# An antibody interface with a helix-turn-helix domain-containing protein

The target was a helix-turn-helix domain-containing protein: MSTAIRRVEPLLYTPEEAAEALRIGRSTVYELMADGILPYAKRGRSRRIKRCDVEAYAANLPYETAHTS

The starting antibody Fv, with heavy (HC) and light (LC) chains each numbered sequentially: VH: EVKLVESGGGLVQPGGSLKLSCAASGITLSKYTMSWVRQTPEKRLEWVAYILRSGSISYYPDTVKGRFTISRDNAKNSLYLQMSSLRSEDTAMYYCARRRRSDEGGLPFDVWGAGTTVTVSS VL: DIQMTQSPSSLSASLGGKVTITCKASQDRSDLLAWYQHKPGKGPRLLIQYASELVPDIPSRFTGSGSGRDYSFSISNLEPEDIAIYYCLQWGFLLTFGGGTQLEIK

This is the structural model for those sequences.
Amino acid sequence: MSTAIRRVEPLLYTPEEAAEALRIGRSTVYELMADGILPYAKRGRSRRIKRCDVEAYAANLPYETAHTS
Amino acid sequence: EVKLVESGGGLVQPGGSLKLSCAASGITLSKYTMSWVRQTPEKRLEWVAYILRSGSISYYPDTVKGRFTISRDNAKNSLYLQMSSLRSEDTAMYYCARRRRSDEGGLPFDVWGAGTTVTVSS
Amino acid sequence: DIQMTQSPSSLSASLGGKVTITCKASQDRSDLLAWYQHKPGKGPRLLIQYASELVPDIPSRFTGSGSGRDYSFSISNLEPEDIAIYYCLQWGFLLTFGGGTQLEIK
Repeated sequence: MSTAIRRVEPLLYTPEEAAEALRIGRSTVYELMADGILPYAKRGRSRRIKRCDVEAYAANLPYETAHTS
Repeated sequence: EVKLVESGGGLVQPGGSLKLSCAASGITLSKYTMSWVRQTPEKRLEWVAYILRSGSISYYPDTVKGRFTISRDNAKNSLYLQMSSLRSEDTAMYYCARRRRSDEGGLPFDVWGAGTTVTVSS
Repeated sequence: DIQMTQSPSSLSASLGGKVTITCKASQDRSDLLAWYQHKPGKGPRLLIQYASELVPDIPSRFTGSGSGRDYSFSISNLEPEDIAIYYCLQWGFLLTFGGGTQLEIK
């Protein structure tokens, strides 16, 4: 009981981590990045997506369709 | 060479509706996410909608969600904004804007039209 | 949502001078910040992306700096064509513009 497992939640996700977090395909994440929907921070050649943007995308997923197709 | 031209603005009463159009030339809109951004009389810029390349998925801020619908007709190289239940707060210059693809060297909103004015007054 | 506080709301400066505009974000943006110039009758023009990266064909007298939550934009060697409203934009999934800064030349 004295040893708590410490989790370090990443503030920056790789595209692969973002895909896992959103439960979508990796190719979909790369398309969203290319289209500017999921902007990424540049760290040399590394591309990282801020956790806050992944969370905002998840909270605003288009669940709205043209009112009952 | 690349040009976006908005139209359809005008004066409307609160509760009314308007449909804005954006015609593109010099670019193929179907390759880009497209957006509407407005400038209020207080000179604030606000994003109001964007729509993915296919036209099947769109996003809105809470201020317009449920009242505005963005759509595109890729065959006509055109973008639309259907506005309903208009309020005085919707008075603004409305701009059509392209989101540049990251593989083309940058983001966001790299090409804009000159805007169309919507005035909602009681 | 991320709030952007842009200062000042207006500026007056002399030709050939230098001005600086700031934007403060409510949380760390990891340099996902852009600067726009807006003139009447035209759409906004992108000047700087990633906080400090000058867009191609934009004069080098426009500069951007900062990191984290605090970002600055400067114009050196002011010219009459620089009369405009300037905006910062934080670019995430949700987009927030700063309140704008009107630049006038005396």

All structures and effects described here came from computation, and none was measured in an experiment.

## The loops around target Gly36, Ile37 and Lys50

Step 1, HC R99Y/LC D28E, was predicted to bind far worse than the starting design, which remained the parent sequence. HC Arg99 had rested against target Gly36 and hydrogen-bonded to its backbone, while the backbone of LC Asp28 had bonded to target Lys50. The variant could not be placed reliably on the target, so its contacts were unknown, and neither change could be blamed alone.

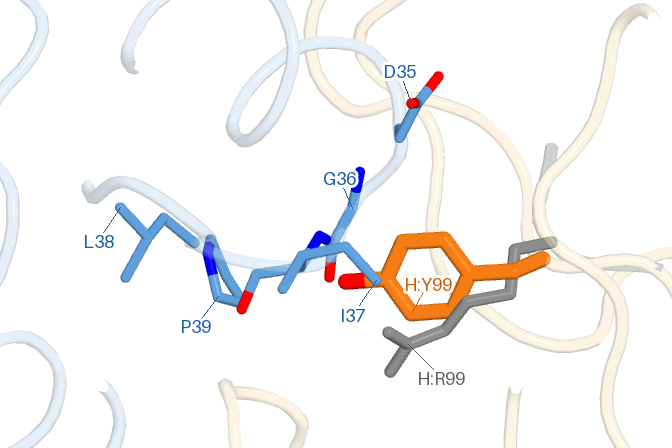
HC R99Y laid onto the parent pose near target Asp35 to Pro39, with the old side chain gray, the new one orange and target residues blue. In every panel, a dashed line is a polar contact in that particular model; the text goes by what most predictions agree on, which may be fewer bonds.

Step 2 combined HC L52G/LC F93Y and scored below the parent sequence. HC Leu52 and LC Phe93 had both touched target Ile37, and the phenylalanine also met target Ala56, Tyr57 and Asn60. No dependable arrangement emerged for the variant. Glycine removes a nonpolar side chain and tyrosine adds a hydroxyl that is costly to bury, so either could have disturbed this largely hydrophobic patch.

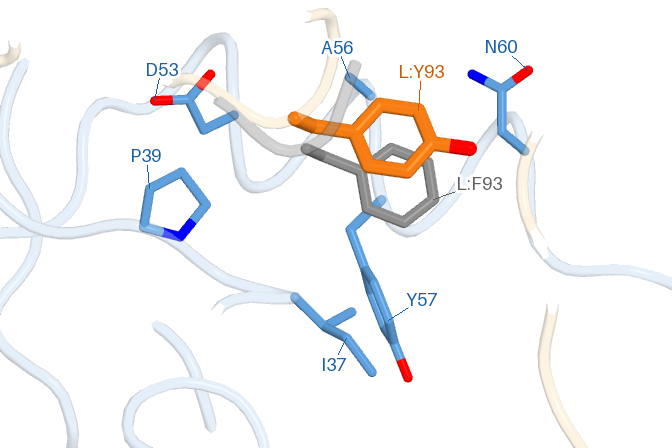
LC F93Y with target Ile37, Ala56, Tyr57 and Asn60.

In step 3, LC R29E/G92W greatly reduced predicted binding. LC Arg29 had formed a salt bridge with target Asp53, and LC Gly92 had just grazed target Ile37, Pro39 and Asp53. The new geometry was uncertain, but glutamate might have repelled the target aspartate, and tryptophan might have lacked room where glycine had fitted.

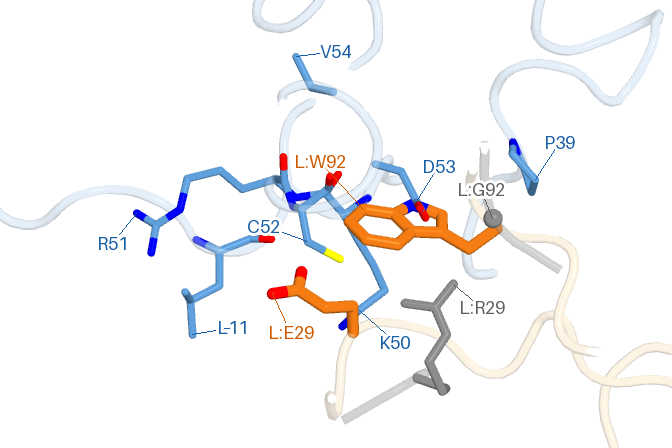
LC R29E/G92W laid onto the parent pose near target Pro39, Lys50 and Asp53.

## The surface from target Ile37 to Pro62

Step 4, HC Y50R, was predicted to bind better and became the parent sequence. In CDR-H2, the arginine lay against target Ile37 as the tyrosine had, a reminder that arginine has a nonpolar stem beneath its charged tip. The gains appeared elsewhere: HC Ser56 formed a backbone-to-backbone hydrogen bond with target Thr65, HC Lys65 met target Tyr63, and LC Asp28 made a salt bridge with target Lys50. The benefit may therefore have come from a shift in how the whole antibody sat.

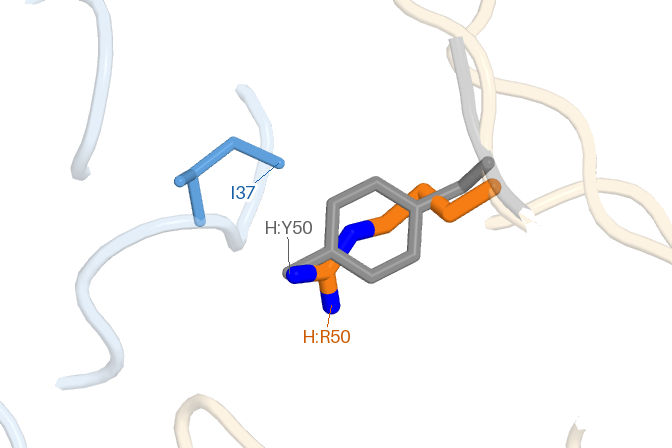
HC Y50R beside target Ile37.

Step 5, LC F93L/L94Q, was computed to be strongly unfavorable. LC Phe93 had nestled among target Ile37, Asp53, Ala56, Tyr57 and Asn60, whereas LC Leu94 had only brushed target Asn60. Losing the broad aromatic ring seemed the likelier cause, although the changes were not separated and the modelled complex was too uncertain to confirm it.

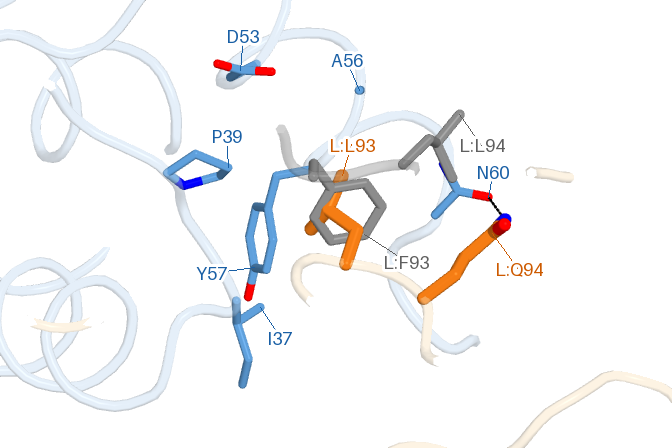
LC F93L/L94Q with target Ile37, Asp53, Ala56, Tyr57 and Asn60.

With HC I57T in step 6, predicted binding was reduced. Threonine kept the contact that isoleucine had made with target Pro62, but its smaller, more polar side chain may have matched the proline ring less well. Farther away, HC Ser102 lost its packing against target Tyr40. LC Arg29 also parted from target Lys50, giving up a packing contact along with a close approach of like charges.

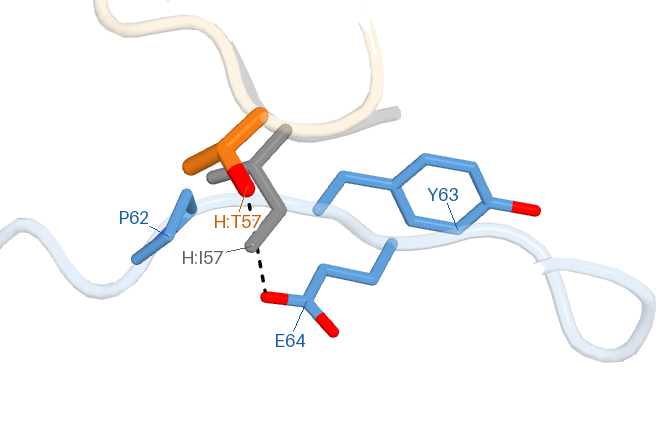
HC I57T beside target Pro62, Tyr63 and Glu64.

## The light chain at target Lys42 and Lys50

Step 7, LC Y50W, scored below the parent sequence. This CDR-L2 tyrosine had leaned on target Lys42 and hydrogen-bonded to the backbone of target Tyr40. Tryptophan preserved only the packing, which suggested that the hydroxyl had been useful. CDR-H3 was affected too: HC Gly105 gained a hydrogen bond to target Tyr40, but HC Ser102 lost its contacts with target Ala34 and Tyr40, and HC Leu107 left target Gly36.

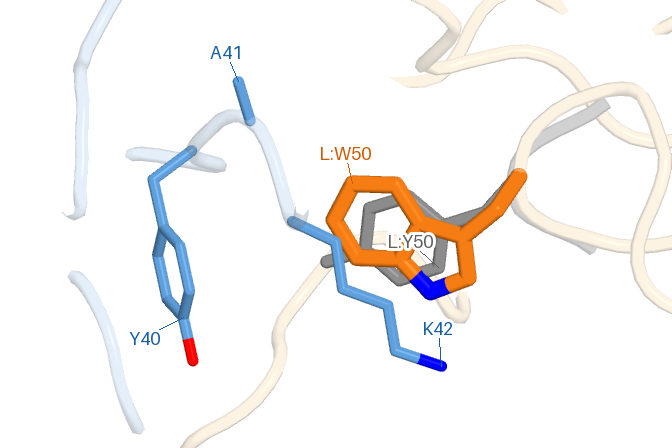
LC Y50W with target Tyr40, Ala41 and Lys42.

In step 8, LC R29W was predicted to bind far worse. LC Arg29 had paired with target Asp53 while lying against the similarly charged target Lys50. Tryptophan would remove that repulsion, but also the salt bridge, and the variant found no convincing placement. Together with step 3, this suggested that the arginine's attraction to target Asp53 outweighed the cost of its positive neighbor, though ring bulk could also have mattered.

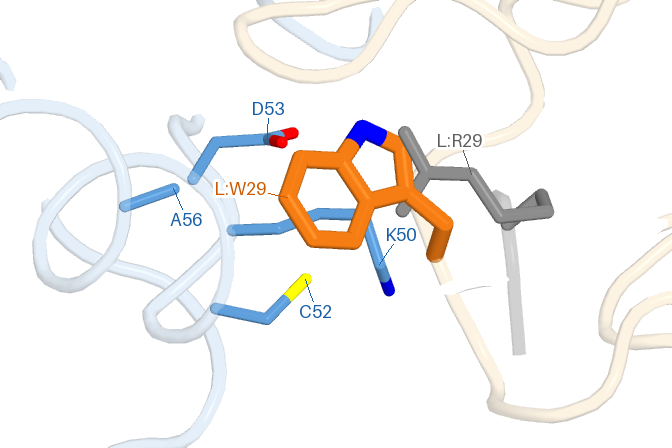
LC R29W laid onto the parent pose near target Lys50, Cys52, Asp53 and Ala56.

## CDR-H3 and its neighboring loops

Step 9, HC R99Y/LC W91I, improved predicted binding, and both changes entered the parent sequence. HC Tyr99 stayed against target Gly36 without the arginine's hydrogen bond, and LC Ile91 took over the tryptophan's contact with target Pro39. HC Thr33 gained a bond to the backbone of target Asp35, and LC Leu32 reached target Ala41. Meanwhile, HC Leu107 and LC Ser30 lost packing contacts, and LC Tyr50 lost its bond to target Tyr40.

HC R99Y had also been part of step 1, so tyrosine was evidently tolerable in some settings. The different outcomes could have reflected the accompanying light-chain changes or the arrival of HC Arg50.

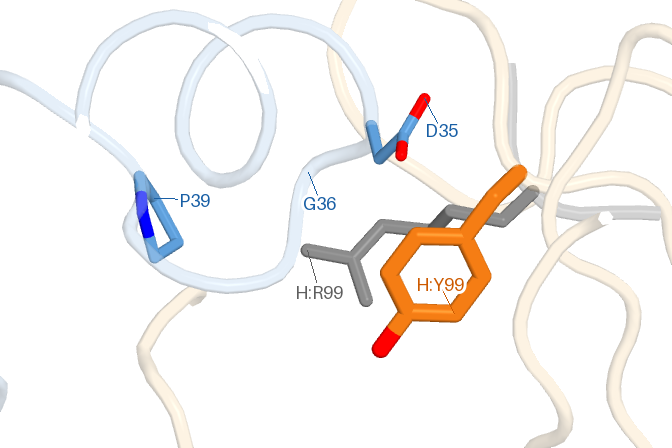
HC R99Y with target Asp35, Gly36 and Pro39.

Step 10, HC S56K/Y59W, scored far below the parent sequence. In CDR-H2, HC Ser56 had made only glancing contact with target Glu64 and Thr65, while HC Tyr59 had sat against target Ile37. The prediction did not settle on a trustworthy complex, so the contacts could not show which change was responsible.

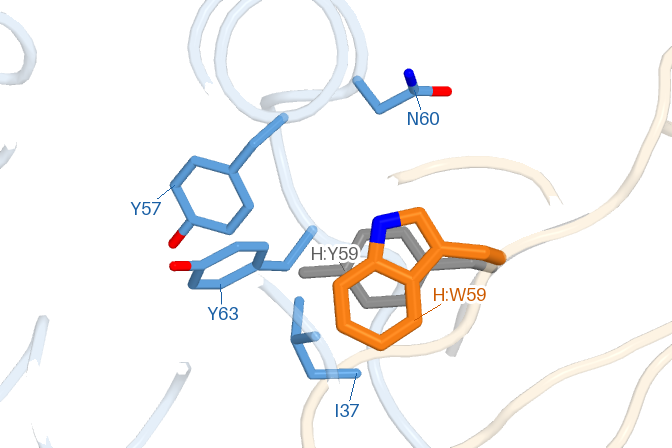
HC Y59W laid onto the parent pose near target Ile37, Tyr57, Asn60 and Tyr63.

Step 11 made HC S56K alone; predicted binding was essentially unchanged, and the serine was retained. HC Lys56 bonded to target Thr65 backbone to backbone, which does not require a particular side chain. HC Gly55 and HC Ser58 added hydrogen bonds to target Thr65 and Tyr63, respectively, with no clear net benefit. This pointed to HC Y59W, alone or in combination, as the problem in step 10, perhaps because of its larger ring.

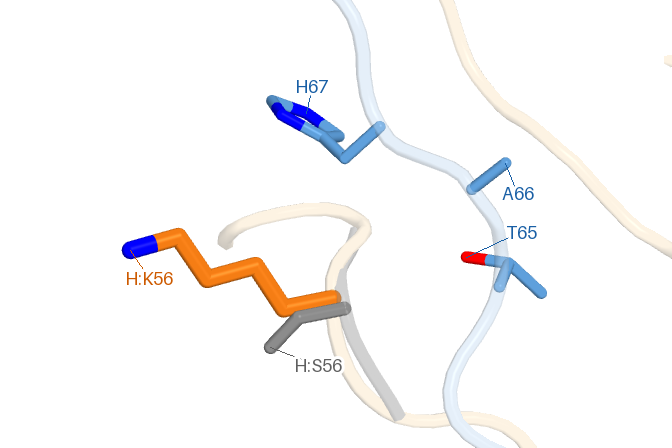
HC S56K beside target Thr65, Ala66 and His67.

HC Y99W, in step 12, was computed to be favorable and was carried into the parent sequence. Like tyrosine, tryptophan lay against target Gly36. Glycine leaves its backbone accessible, and a wider flat ring may have covered it more effectively. In addition, HC Arg50 gained a hydrogen bond to that backbone, HC Arg101 gained a salt bridge with target Glu31, and LC Tyr50 recovered its bond to target Tyr40.

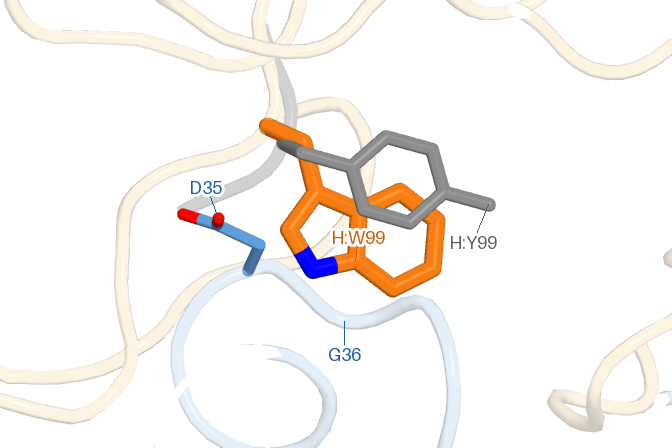
HC Y99W beside target Asp35 and Gly36.

Step 13, HC R101M, was predicted to bind worse. Methionine preserved the packing against target Ala34 but could not replace the arginine's salt bridges with target Glu31 and Asp35, so charge probably mattered at this acidic helix. Next door, HC Ser102 lost its contacts with target Ala34 and Tyr40. New hydrogen bonds from HC Thr33 and HC Gly105 apparently did not compensate.

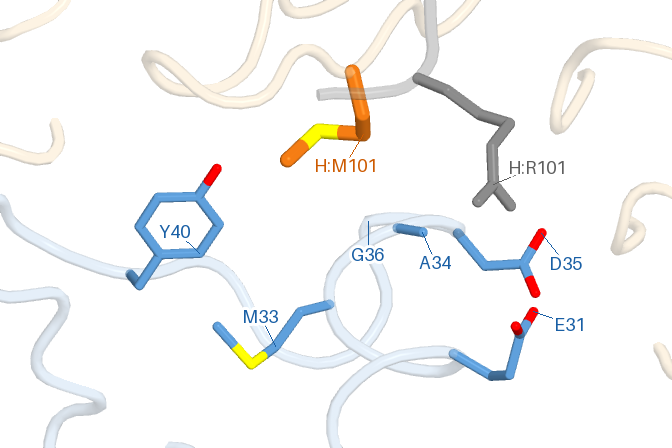
HC R101M with target Glu31, Ala34, Asp35 and Tyr40.

## The light-chain loops

In step 14, LC G92D sharply reduced predicted binding. LC Gly92 had lightly touched target Gly36, Ile37, Pro39 and Asp53, and the variant's position on the target was unresolved. Aspartate might have been repelled by target Asp53. However, a need for glycine's small size or backbone flexibility would also fit the result with tryptophan in step 3.

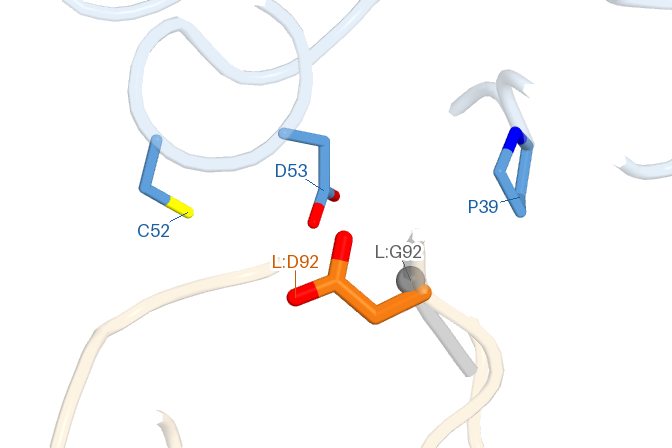
LC G92D laid onto the parent pose near target Pro39, Cys52 and Asp53.

Step 15, LC D31T, scored far below the parent sequence. Neither residue made a consistent contact with the target, so local contacts did not explain the result. The losses lay in the other chain: HC Arg50 and HC Ser56 lost their hydrogen bonds to target Gly36 and Thr65, respectively, and HC Tyr59 left target Tyr57. LC Asp31 may have helped indirectly, by shaping CDR-L1 or orienting the antibody.

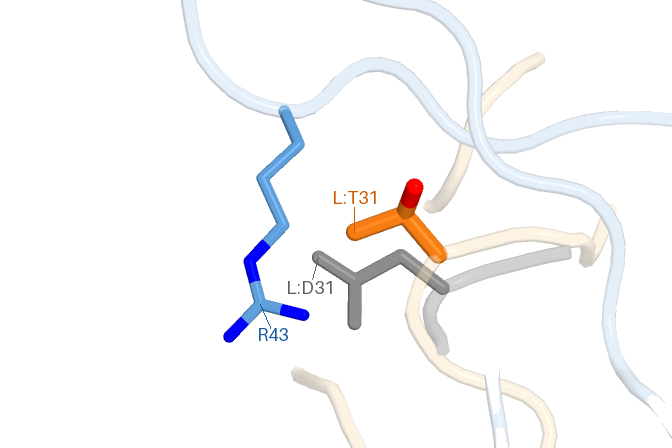
LC D31T with target Arg43.

Step 16, LC Y50W/F93G, was computed to be highly unfavorable. LC Tyr50 had engaged target Tyr40 and Lys42, and LC Phe93 had covered target Ile37, Ala56, Tyr57 and Asn60. No reliable contacts could be read from the variant. LC Y50W had already been unfavorable in an earlier parent sequence, and removing the phenyl ring probably deepened the loss.

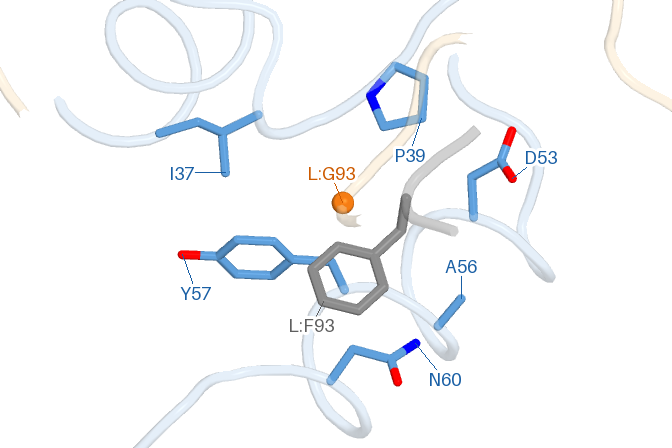
LC F93G with target Ile37, Ala56, Tyr57 and Asn60.

## The interface as a whole

The best design came from step 12, carried HC Y50R/HC R99W/LC W91I, and was predicted to bind far better than the start, with a confidently modelled interface.

Its sequence was: VH: EVKLVESGGGLVQPGGSLKLSCAASGITLSKYTMSWVRQTPEKRLEWVARILRSGSISYYPDTVKGRFTISRDNAKNSLYLQMSSLRSEDTAMYYCARWRRSDEGGLPFDVWGAGTTVTVSS VL: DIQMTQSPSSLSASLGGKVTITCKASQDRSDLLAWYQHKPGKGPRLLIQYASELVPDIPSRFTGSGSGRDYSFSISNLEPEDIAIYYCLQIGFLLTFGGGTQLEIK

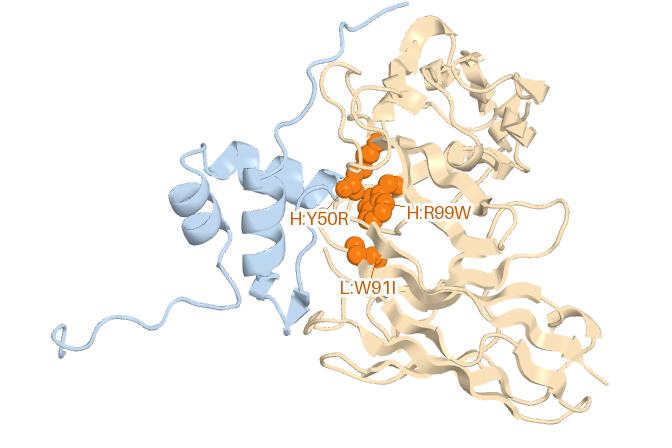
The whole final complex, with the target pale blue, the binder pale orange and side chains that differ from the start as orange spheres.

The predictions favored close coverage of the target loop from Gly36 to Pro39. That meant a broad aromatic ring at HC 99, arginine at HC 50, and hydrophobic packing from HC Leu52, HC Tyr59, LC Ile91 and LC Phe93, although these last four positions were only changed in pairs.

Around this center, they favored positive side chains facing the target's acids: HC Arg101 and the untested HC Arg53 at target Glu31 and Asp35, and LC Arg29 at target Asp53. They also preferred nonpolar isoleucine at HC 57 against target Pro62, and a hydrogen-bonding tyrosine at LC 50 beside target Tyr40. HC 56, which bonded through its backbone, accepted either serine or lysine.

The changes to avoid, according to the predictions, were removing those salt bridges, replacing LC Gly92 with a bulky or acidic residue, and enlarging LC Tyr50 or probably HC Tyr59 to tryptophan. Every variant lacking LC Phe93 scored below its parent sequence, and the predictions also favored keeping LC Asp31, even though it had no lasting contact with the target.